# Mutating a nanobody against the toxin RelE

The target was the bacterial addiction module toxin RelE.

Target sequence: MAKQIKWSLKAKNERSEILKYWYERNGNKNYSRKLSQELRETVRYISEHNYLGISTDEENVRVAVCGYYMLFYEIKEEVVEILAIWDNRRNPQDLRKK

Starting nanobody, numbered sequentially along its chain: QVQLQESGGGLVQAGGSLRLSCAASGRTSSINLIGWFRQAPGKEREFVAAISRRGSGTNYADSVKGRFTISRDNAKNTVYLQMNSLKPEDTAVYYCAAFILRRDAPIDDYWGQGTQVTVSS

Modelled complex:
Amino acid sequence: MAKQIKWSLKAKNERSEILKYWYERNGNKNYSRKLSQELRETVRYISEHNYLGISTDEENVRVAVCGYYMLFYEIKEEVVEILAIWDNRRNPQDLRKK
Amino acid sequence: QVQLQESGGGLVQAGGSLRLSCAASGRTSSINLIGWFRQAPGKEREFVAAISRRGSGTNYADSVKGRFTISRDNAKNTVYLQMNSLKPEDTAVYYCAAFILRRDAPIDDYWGQGTQVTVSS
């Protein structure tokens, strides 16, 4: 039983930032278009298999690890909501800021 | 804030085993996910394995399934990566990372300094 998928505003923004990052890095849309398709496929898989993601110990919040991305999502009665996206390849420059 | 310290890296022959440790300190009760990532020279950093805070859920990259096992000791706030049947392509710097989901703010990510694993043929 597939649930409807909803994207939180934060996750929509994160998706856009990820796609923009790869467009700007590569100078073309080829990879960002492919990535957008892969994200849609992954989200559809989550809608069909809600509990395959890793439990976070927060009720009904799970993480799917797909290729280079982690998708945090919450399972609700009629919907699965995508809460956040993390790109596993992010430059560890953020480590210097902490 | 969360501090992570990796240990257990080193030089090992192909077919051998190593066990990496990631000791976490600070505000560890808020962590949603702890994982291992690795970066070989000239390659993108890639996901290796992850485990939930309480240890109930795990996930592995296809390239390491069946050879690597992630686990944790909650009393010591330590996550382990048991690496068996090591291959030269497993050579990389291995990083421990912790992730805290915030619903109305960016995810907090914390990283260790990394530990070198070298697998010789």

None of these nanobodies was made or assayed; all structures and outcomes were predicted.

## 1. R53S/L101G

R53S/L101G scored far below its parent, the starting nanobody. In the parent, Leu101 of CDR3 lay against target Phe72 and Leu83, while Arg53 of CDR2 grazed target Asp57. Glycine offered no side chain for that hydrophobic patch, a plausible cost, although the mutant could not be placed reliably.

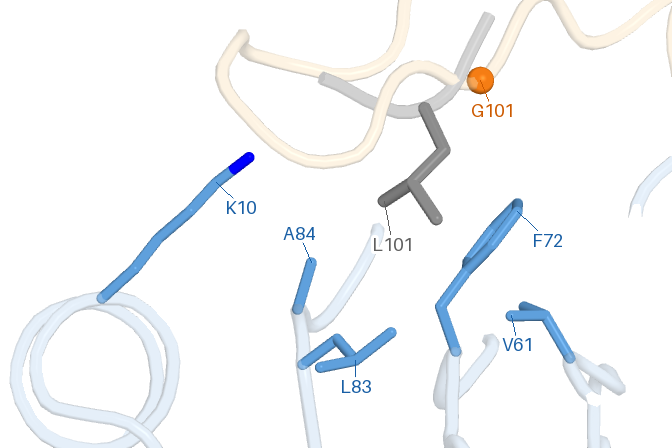
L101G near target Phe72 and Leu83, with the old side chain gray, the new orange and target residues blue. These views use one predicted model apiece and draw its polar contacts as dashes; the text goes by what most predictions agree on, which may be fewer bonds.

## 2. R53Q/L101I

R53Q/L101I was predicted to be severely damaging. No dependable binding mode emerged. Isoleucine kept the hydrophobicity of binder Leu101, so its different branching, the loss of binder Arg53 near target Asp57, or both may have mattered.

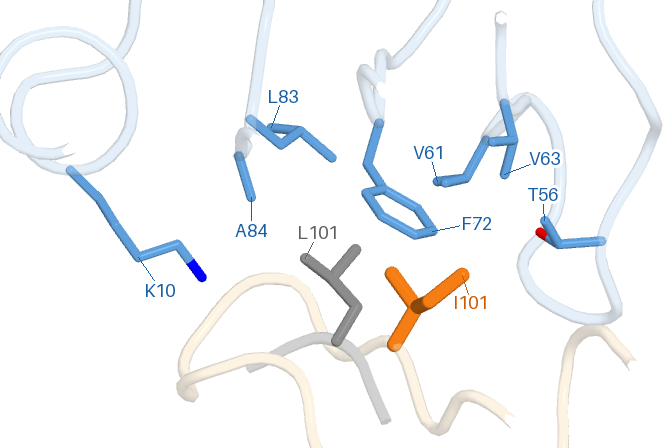
L101I beside target Val61, Phe72 and Leu83.

## 3. R103P/A105L

With R103P/A105L, predicted affinity was much lower. Binder Arg103 had formed salt bridges with target Glu58 and Glu74, whereas proline made no lasting contact. Binder Leu105 preserved alanine's backbone hydrogen bond to target Lys10, leaving lost charge pairing or a stiffened loop as likelier causes.

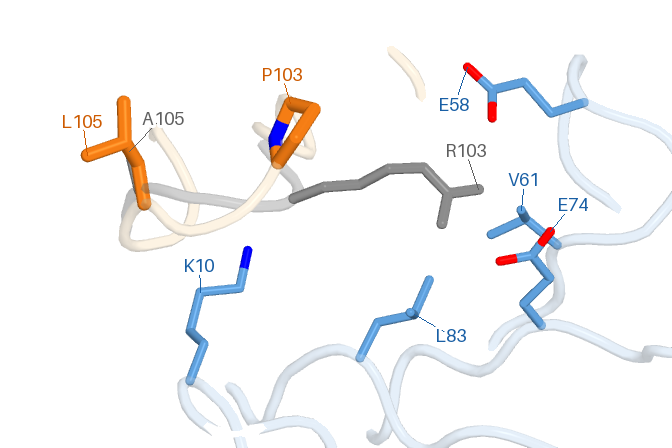
R103P/A105L with target Lys10, Glu58 and Glu74.

## 4. S56G/G57K/L101W

S56G/G57K/L101W underperformed the parent in silico. Binder Gly56 had no stable partner, and Lys57 rested on target Ser55. Binder Trp101 packed against target Val61 and Phe72 and hydrogen-bonded to Glu58, which lost its salt bridge to binder Arg103. The bulky indole may have disrupted that pair.

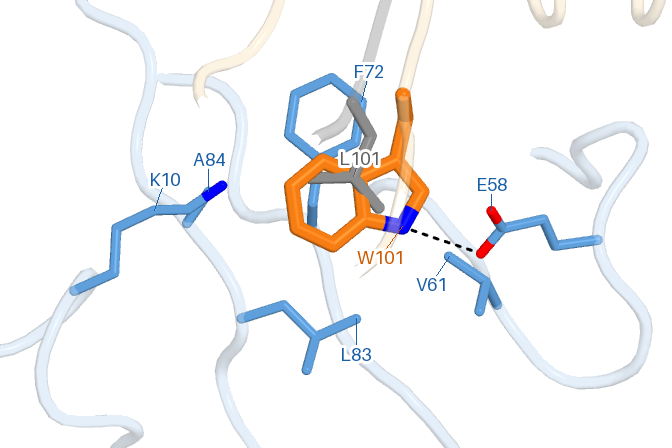
L101W among target Glu58, Val61 and Phe72.

## 5. N32D/P106S/D109G

The N32D/P106S/D109G design scored far below the parent. Binder Asp109 had packed against target Trp86 and paired with Lys98; glycine kept only glancing contacts. Binder Asp32 and Ser106 hardly engaged the target. Binder Arg102 and Arg103 also lost their polar bonds, suggesting a wider disturbance of CDR3.

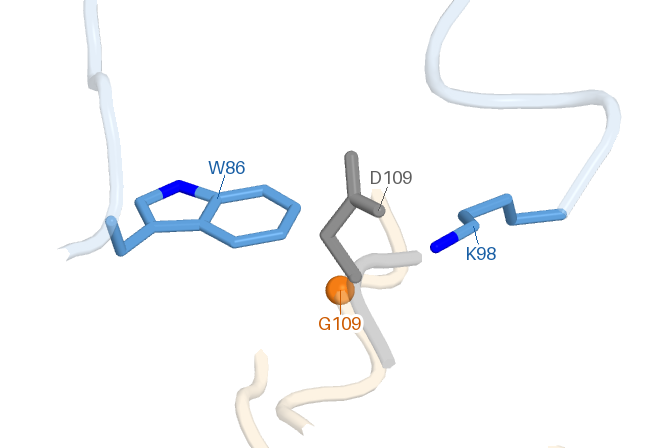
D109G beside target Trp86 and Lys98.

## 6. G57H/N59S/D104V

Predicted affinity was far lower for G57H/N59S/D104V. In the parent, Asn59 leaned on target Ile54, Gly57 skimmed it, and Asp104 had no consistent partner. The mutant's placement was too uncertain for contacts to explain the decline.

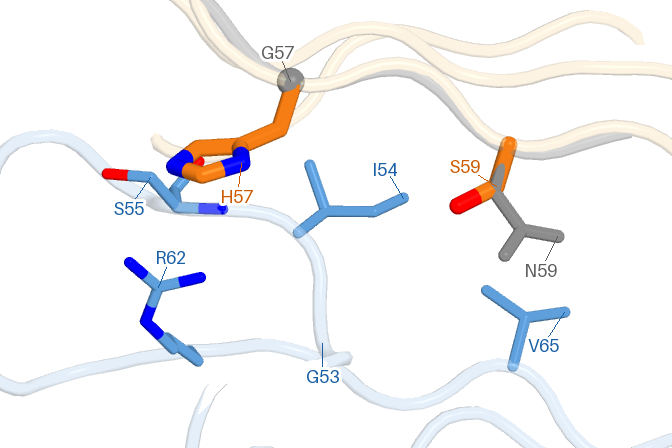
G57H/N59S overlaid on the parent's pose, near target Ile54, Ser55 and Val65.

## 7. L33F/N59D/F99W

L33F/N59D/F99W was predicted to be damaging. Binder Phe33 still covered target Ile54, Val63 and Met70, and binder Asp59 still met Ile54. Binder Trp99 added target Phe72 to its partners Met70 and Trp86. These contacts left the result unexplained, though larger rings might have strained the fit.

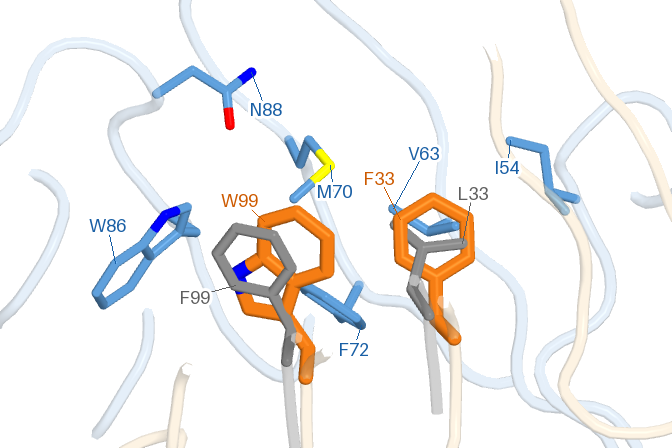
L33F/F99W against target Ile54, Val63, Met70, Phe72 and Trp86.

## 8. N32D/S56D/F99L

N32D/S56D/F99L scored above the parent and replaced it. Binder Leu99 packed against target Phe72 and Trp86 instead of Met70 and Trp86, while framework Phe37 gained the latter pair, perhaps because leucine left more room. Binder Asp56, a good acceptor, hydrogen-bonded to target Ser55, and binder Asp32 eased away from target Thr56. No one mutation could be credited.

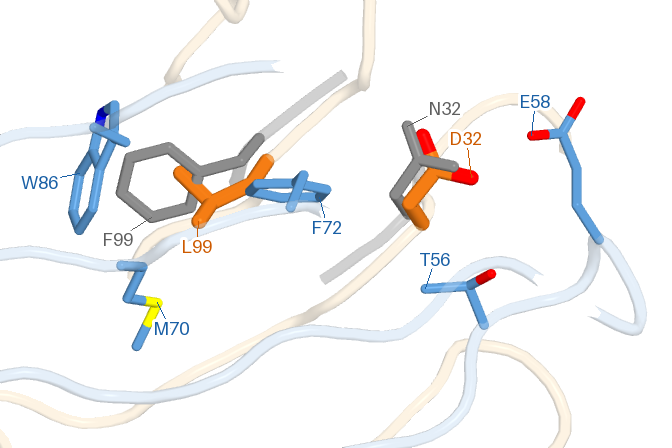
N32D/F99L with target Thr56, Met70, Phe72 and Trp86.

## 9. D32S/L99F/R103N

D32S/L99F/R103N greatly underperformed the new parent in silico. Neutral binder Asn103 lost the salt bridges to target Glu58 and Glu74, and binder Ser32 made only faint contacts. Binder Phe99 returned to target Met70 as framework Phe37 lost target Met70 and Trp86, consistent with the two phenylalanines competing for space.

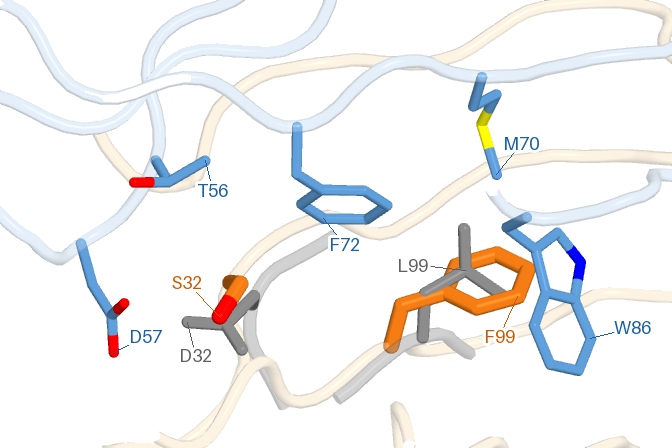
D32S/L99F near target Thr56, Met70 and Trp86.

## 10. R54N/L99M

R54N/L99M lowered predicted affinity. Shorter and uncharged, binder Asn54 gave up arginine's salt bridge to target Asp57, and binder Asp56 lost its bond to target Ser55. Binder Met99 traded target Phe72 for Met70. Either mutation could have been responsible.

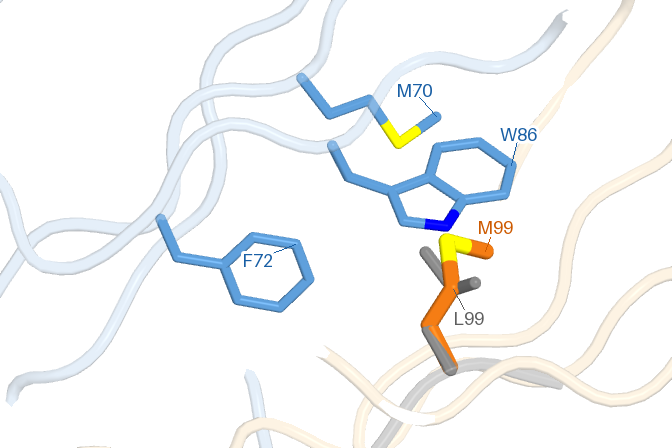
L99M beside target Met70, Phe72 and Trp86.

## 11. L99K/R102K

The pair L99K/R102K scored below the parent. Binder Lys102 retained the backbone hydrogen bond to target Lys10. Binder Lys99 exchanged packing against target Phe72 and Trp86 for a hydrogen bond to Asn88, probably poor compensation for bringing a charge to a hydrophobic surface.

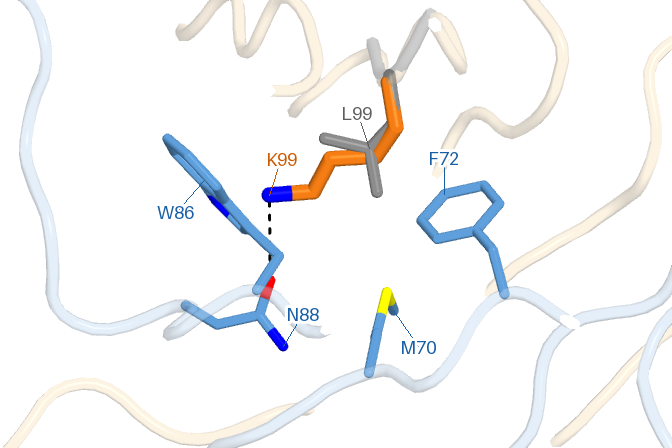
L99K with target Phe72, Trp86 and Asn88.

## 12. I31V/R103S/I107K

I31V/R103S/I107K was predicted to be highly damaging. No trustworthy complex was obtained. The parent's Ile31 had no regular partner, but its Ile107 nestled against target Phe72, Ala84 and Trp86. Placing lysine there while removing the salt bridges of binder Arg103 plausibly undermined two anchors.

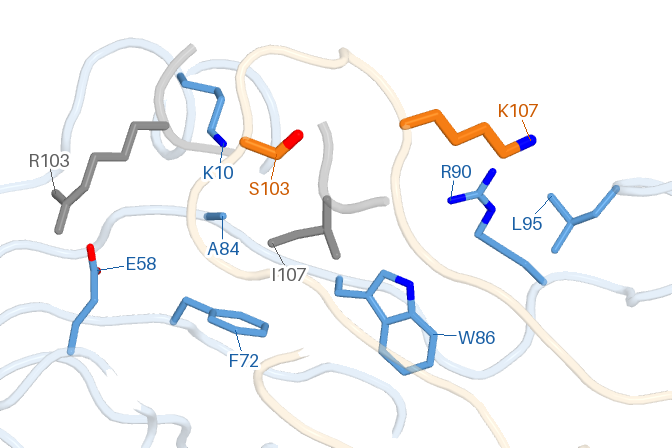
R103S/I107K overlaid on the parent's pose, near target Glu58, Phe72, Ala84 and Trp86.

## 13. L33I/I107N

For L33I/I107N, predicted affinity was lower. Binder Ile33 kept target Ile54 but swapped Met70 for Val63. Binder Asn107 hydrogen-bonded to target Lys10, Glu14 and the Ile85 backbone. Polar groups must shed water to form such bonds, so these may not have repaid the lost hydrophobic packing.

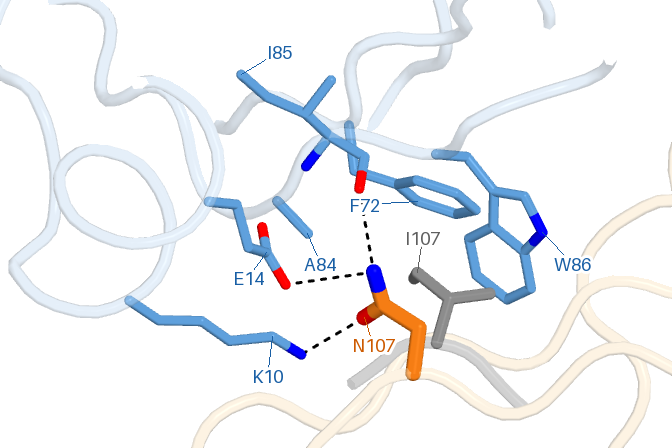
I107N among target Lys10, Glu14, Ile85 and Trp86.

## 14. T58I/L99F

T58I/L99F scored far below the parent. Binder residue 58 only brushed target Ile54 before and after. Binder Phe99 again took target Met70 instead of Phe72, and framework Phe47 lost Met70. This hinted that leucine fitted better, although T58I could have contributed.

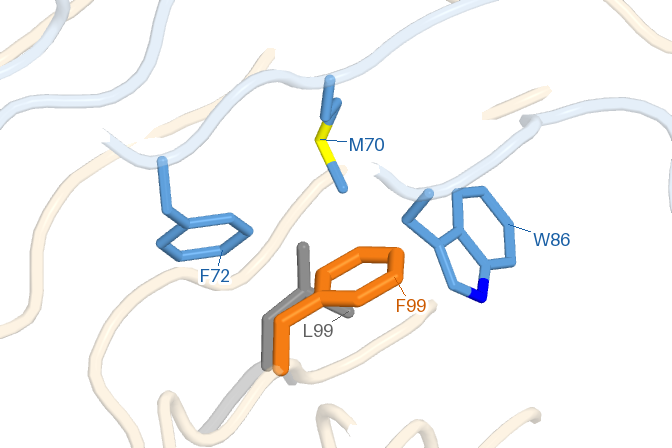
L99F against target Met70, Phe72 and Trp86.

## 15. R53Y/L99W/D109V

In silico, R53Y/L99W/D109V underperformed by a wide margin. Binder Tyr53 could not keep arginine's salt bridge to target Asp57. Binder Val109 still touched target Trp86 but forfeited the hydrogen bond to it and a salt bridge to target Arg90. Binder Trp99 spanned target Met70, Phe72 and Trp86, possibly explaining why binder Ile107 left Trp86.

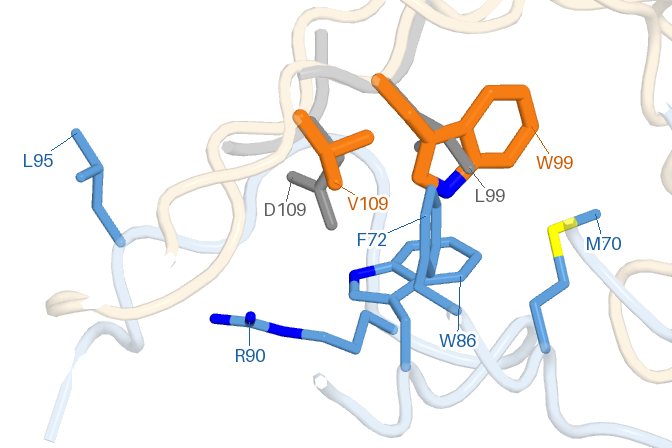
L99W/D109V with target Met70, Phe72, Trp86 and Arg90.

## 16. G57T/P106N

G57T/P106N was predicted to be advantageous and became the parent. Where glycine had scarcely reached the target, binder Thr57 packed against target Ile54 and hydrogen-bonded to both backbone and side chain of Ser55. Its methyl and hydroxyl groups seemed suited to this mixed surface. Binder Asn106 added a hydrogen bond to target Lys10, so either mutation may have helped.

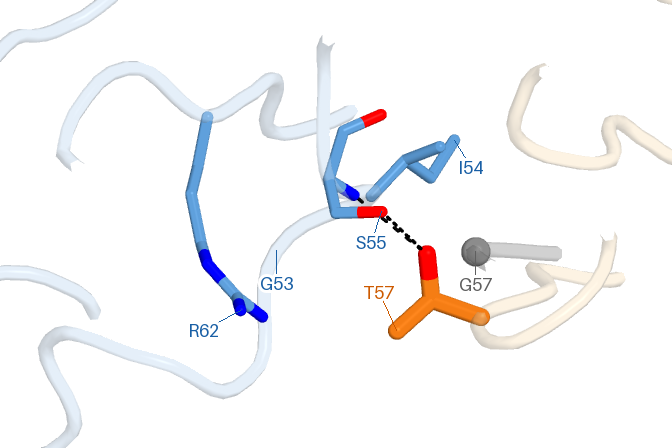
G57T beside target Ile54 and Ser55.

## 17. L33V/A105H

L33V/A105H was predicted to be tolerated, scoring about level with the parent, which was retained. The smaller binder Val33 kept target Ile54 but lost Val63 and Met70. Binder His105 reached target Leu83 as well as Lys10, so gains and losses may have cancelled.

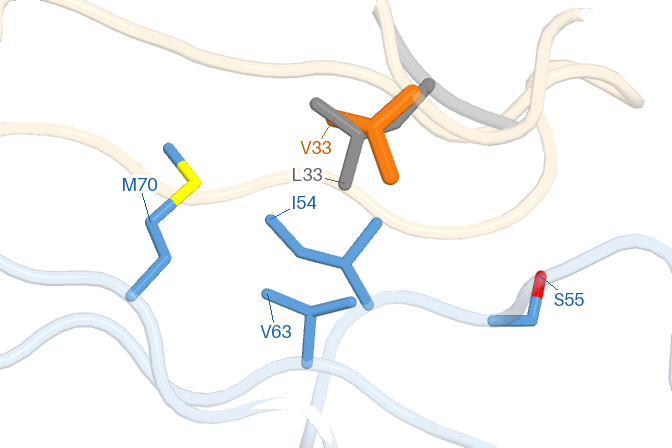
L33V near target Ile54, Val63 and Met70.

## 18. D32N/T57G

Predicted affinity was much lower after the reversions D32N/T57G. Binder residue 32 lay against target Thr56 either way, but binder Gly57 lost threonine's packing and hydrogen bonds at target Ile54 and Ser55. The contacts pointed to T57G, without excluding an effect of the charge removed by D32N.

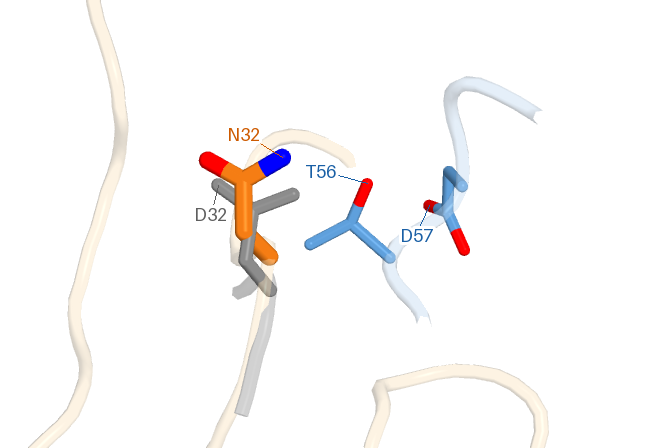
D32N beside target Thr56 and Asp57.

## 19. R53S/L99S/L101I

R53S/L99S/L101I scored far below the parent. Its binding geometry remained unresolved. The parent's Arg53 had paired with target Asp57, and its Leu99 and Leu101 had shared target Phe72. Small, polar serines probably replaced neither the charge nor the hydrophobic bulk.

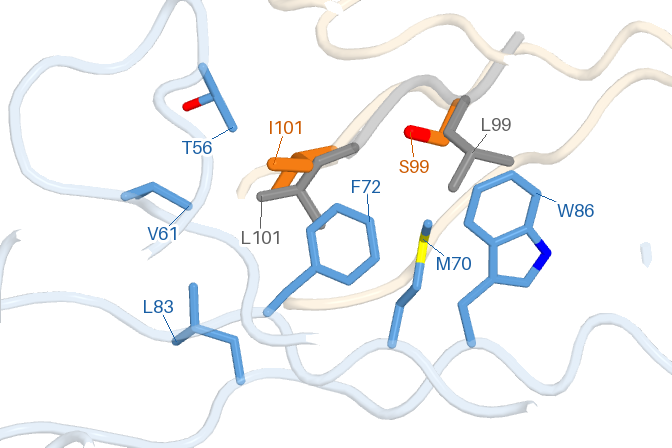
L99S/L101I near target Phe72, Leu83 and Trp86.

## The resulting nanobody

Design 16 was the best overall, carrying N32D/S56D/G57T/F99L/P106N. It scored far above the starting nanobody, with a confidently predicted interface.

Final sequence: QVQLQESGGGLVQAGGSLRLSCAASGRTSSIDLIGWFRQAPGKEREFVAAISRRGDTTNYADSVKGRFTISRDNAKNTVYLQMNSLKPEDTAVYYCAALILRRDANIDDYWGQGTQVTVSS

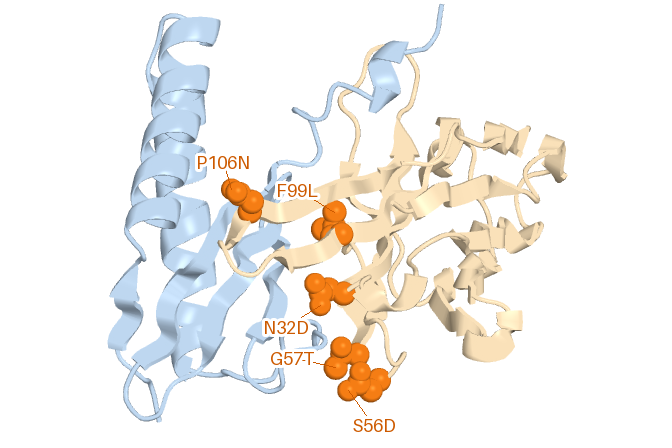
The final complex, with RelE pale blue, the nanobody pale orange and side chains changed from the start as orange spheres.

## What RelE favored in a binder

The predictions favored moderately sized aliphatic side chains over target Phe72 and Trp86, supplied by binder Leu99, Leu101 and Ile107. Binder Leu33 covered target Ile54, Val63 and Met70, with valine tolerated alongside A105H. Framework Phe37, Phe47 and Trp111 extended this surface but were never varied.

Around that core, they favored short hydrogen-bonding residues: binder Asp56 and Thr57 at target Ser55, binder Asn106 at target Lys10, and binder Asp109 at target Trp86. They also favored keeping binder Arg53 opposite target Asp57. Every design replacing binder Arg103 fared poorly, although its salt bridges were not among the final contacts.

The predictions argued against aromatic, charged or small polar residues at binder position 99, polar residues at 107, and removal of the charges at 53, 103 and 109. Because mutations always came in groups, these preferences were inferred from recurring patterns, and extra contacts alone did not ensure higher predicted affinity.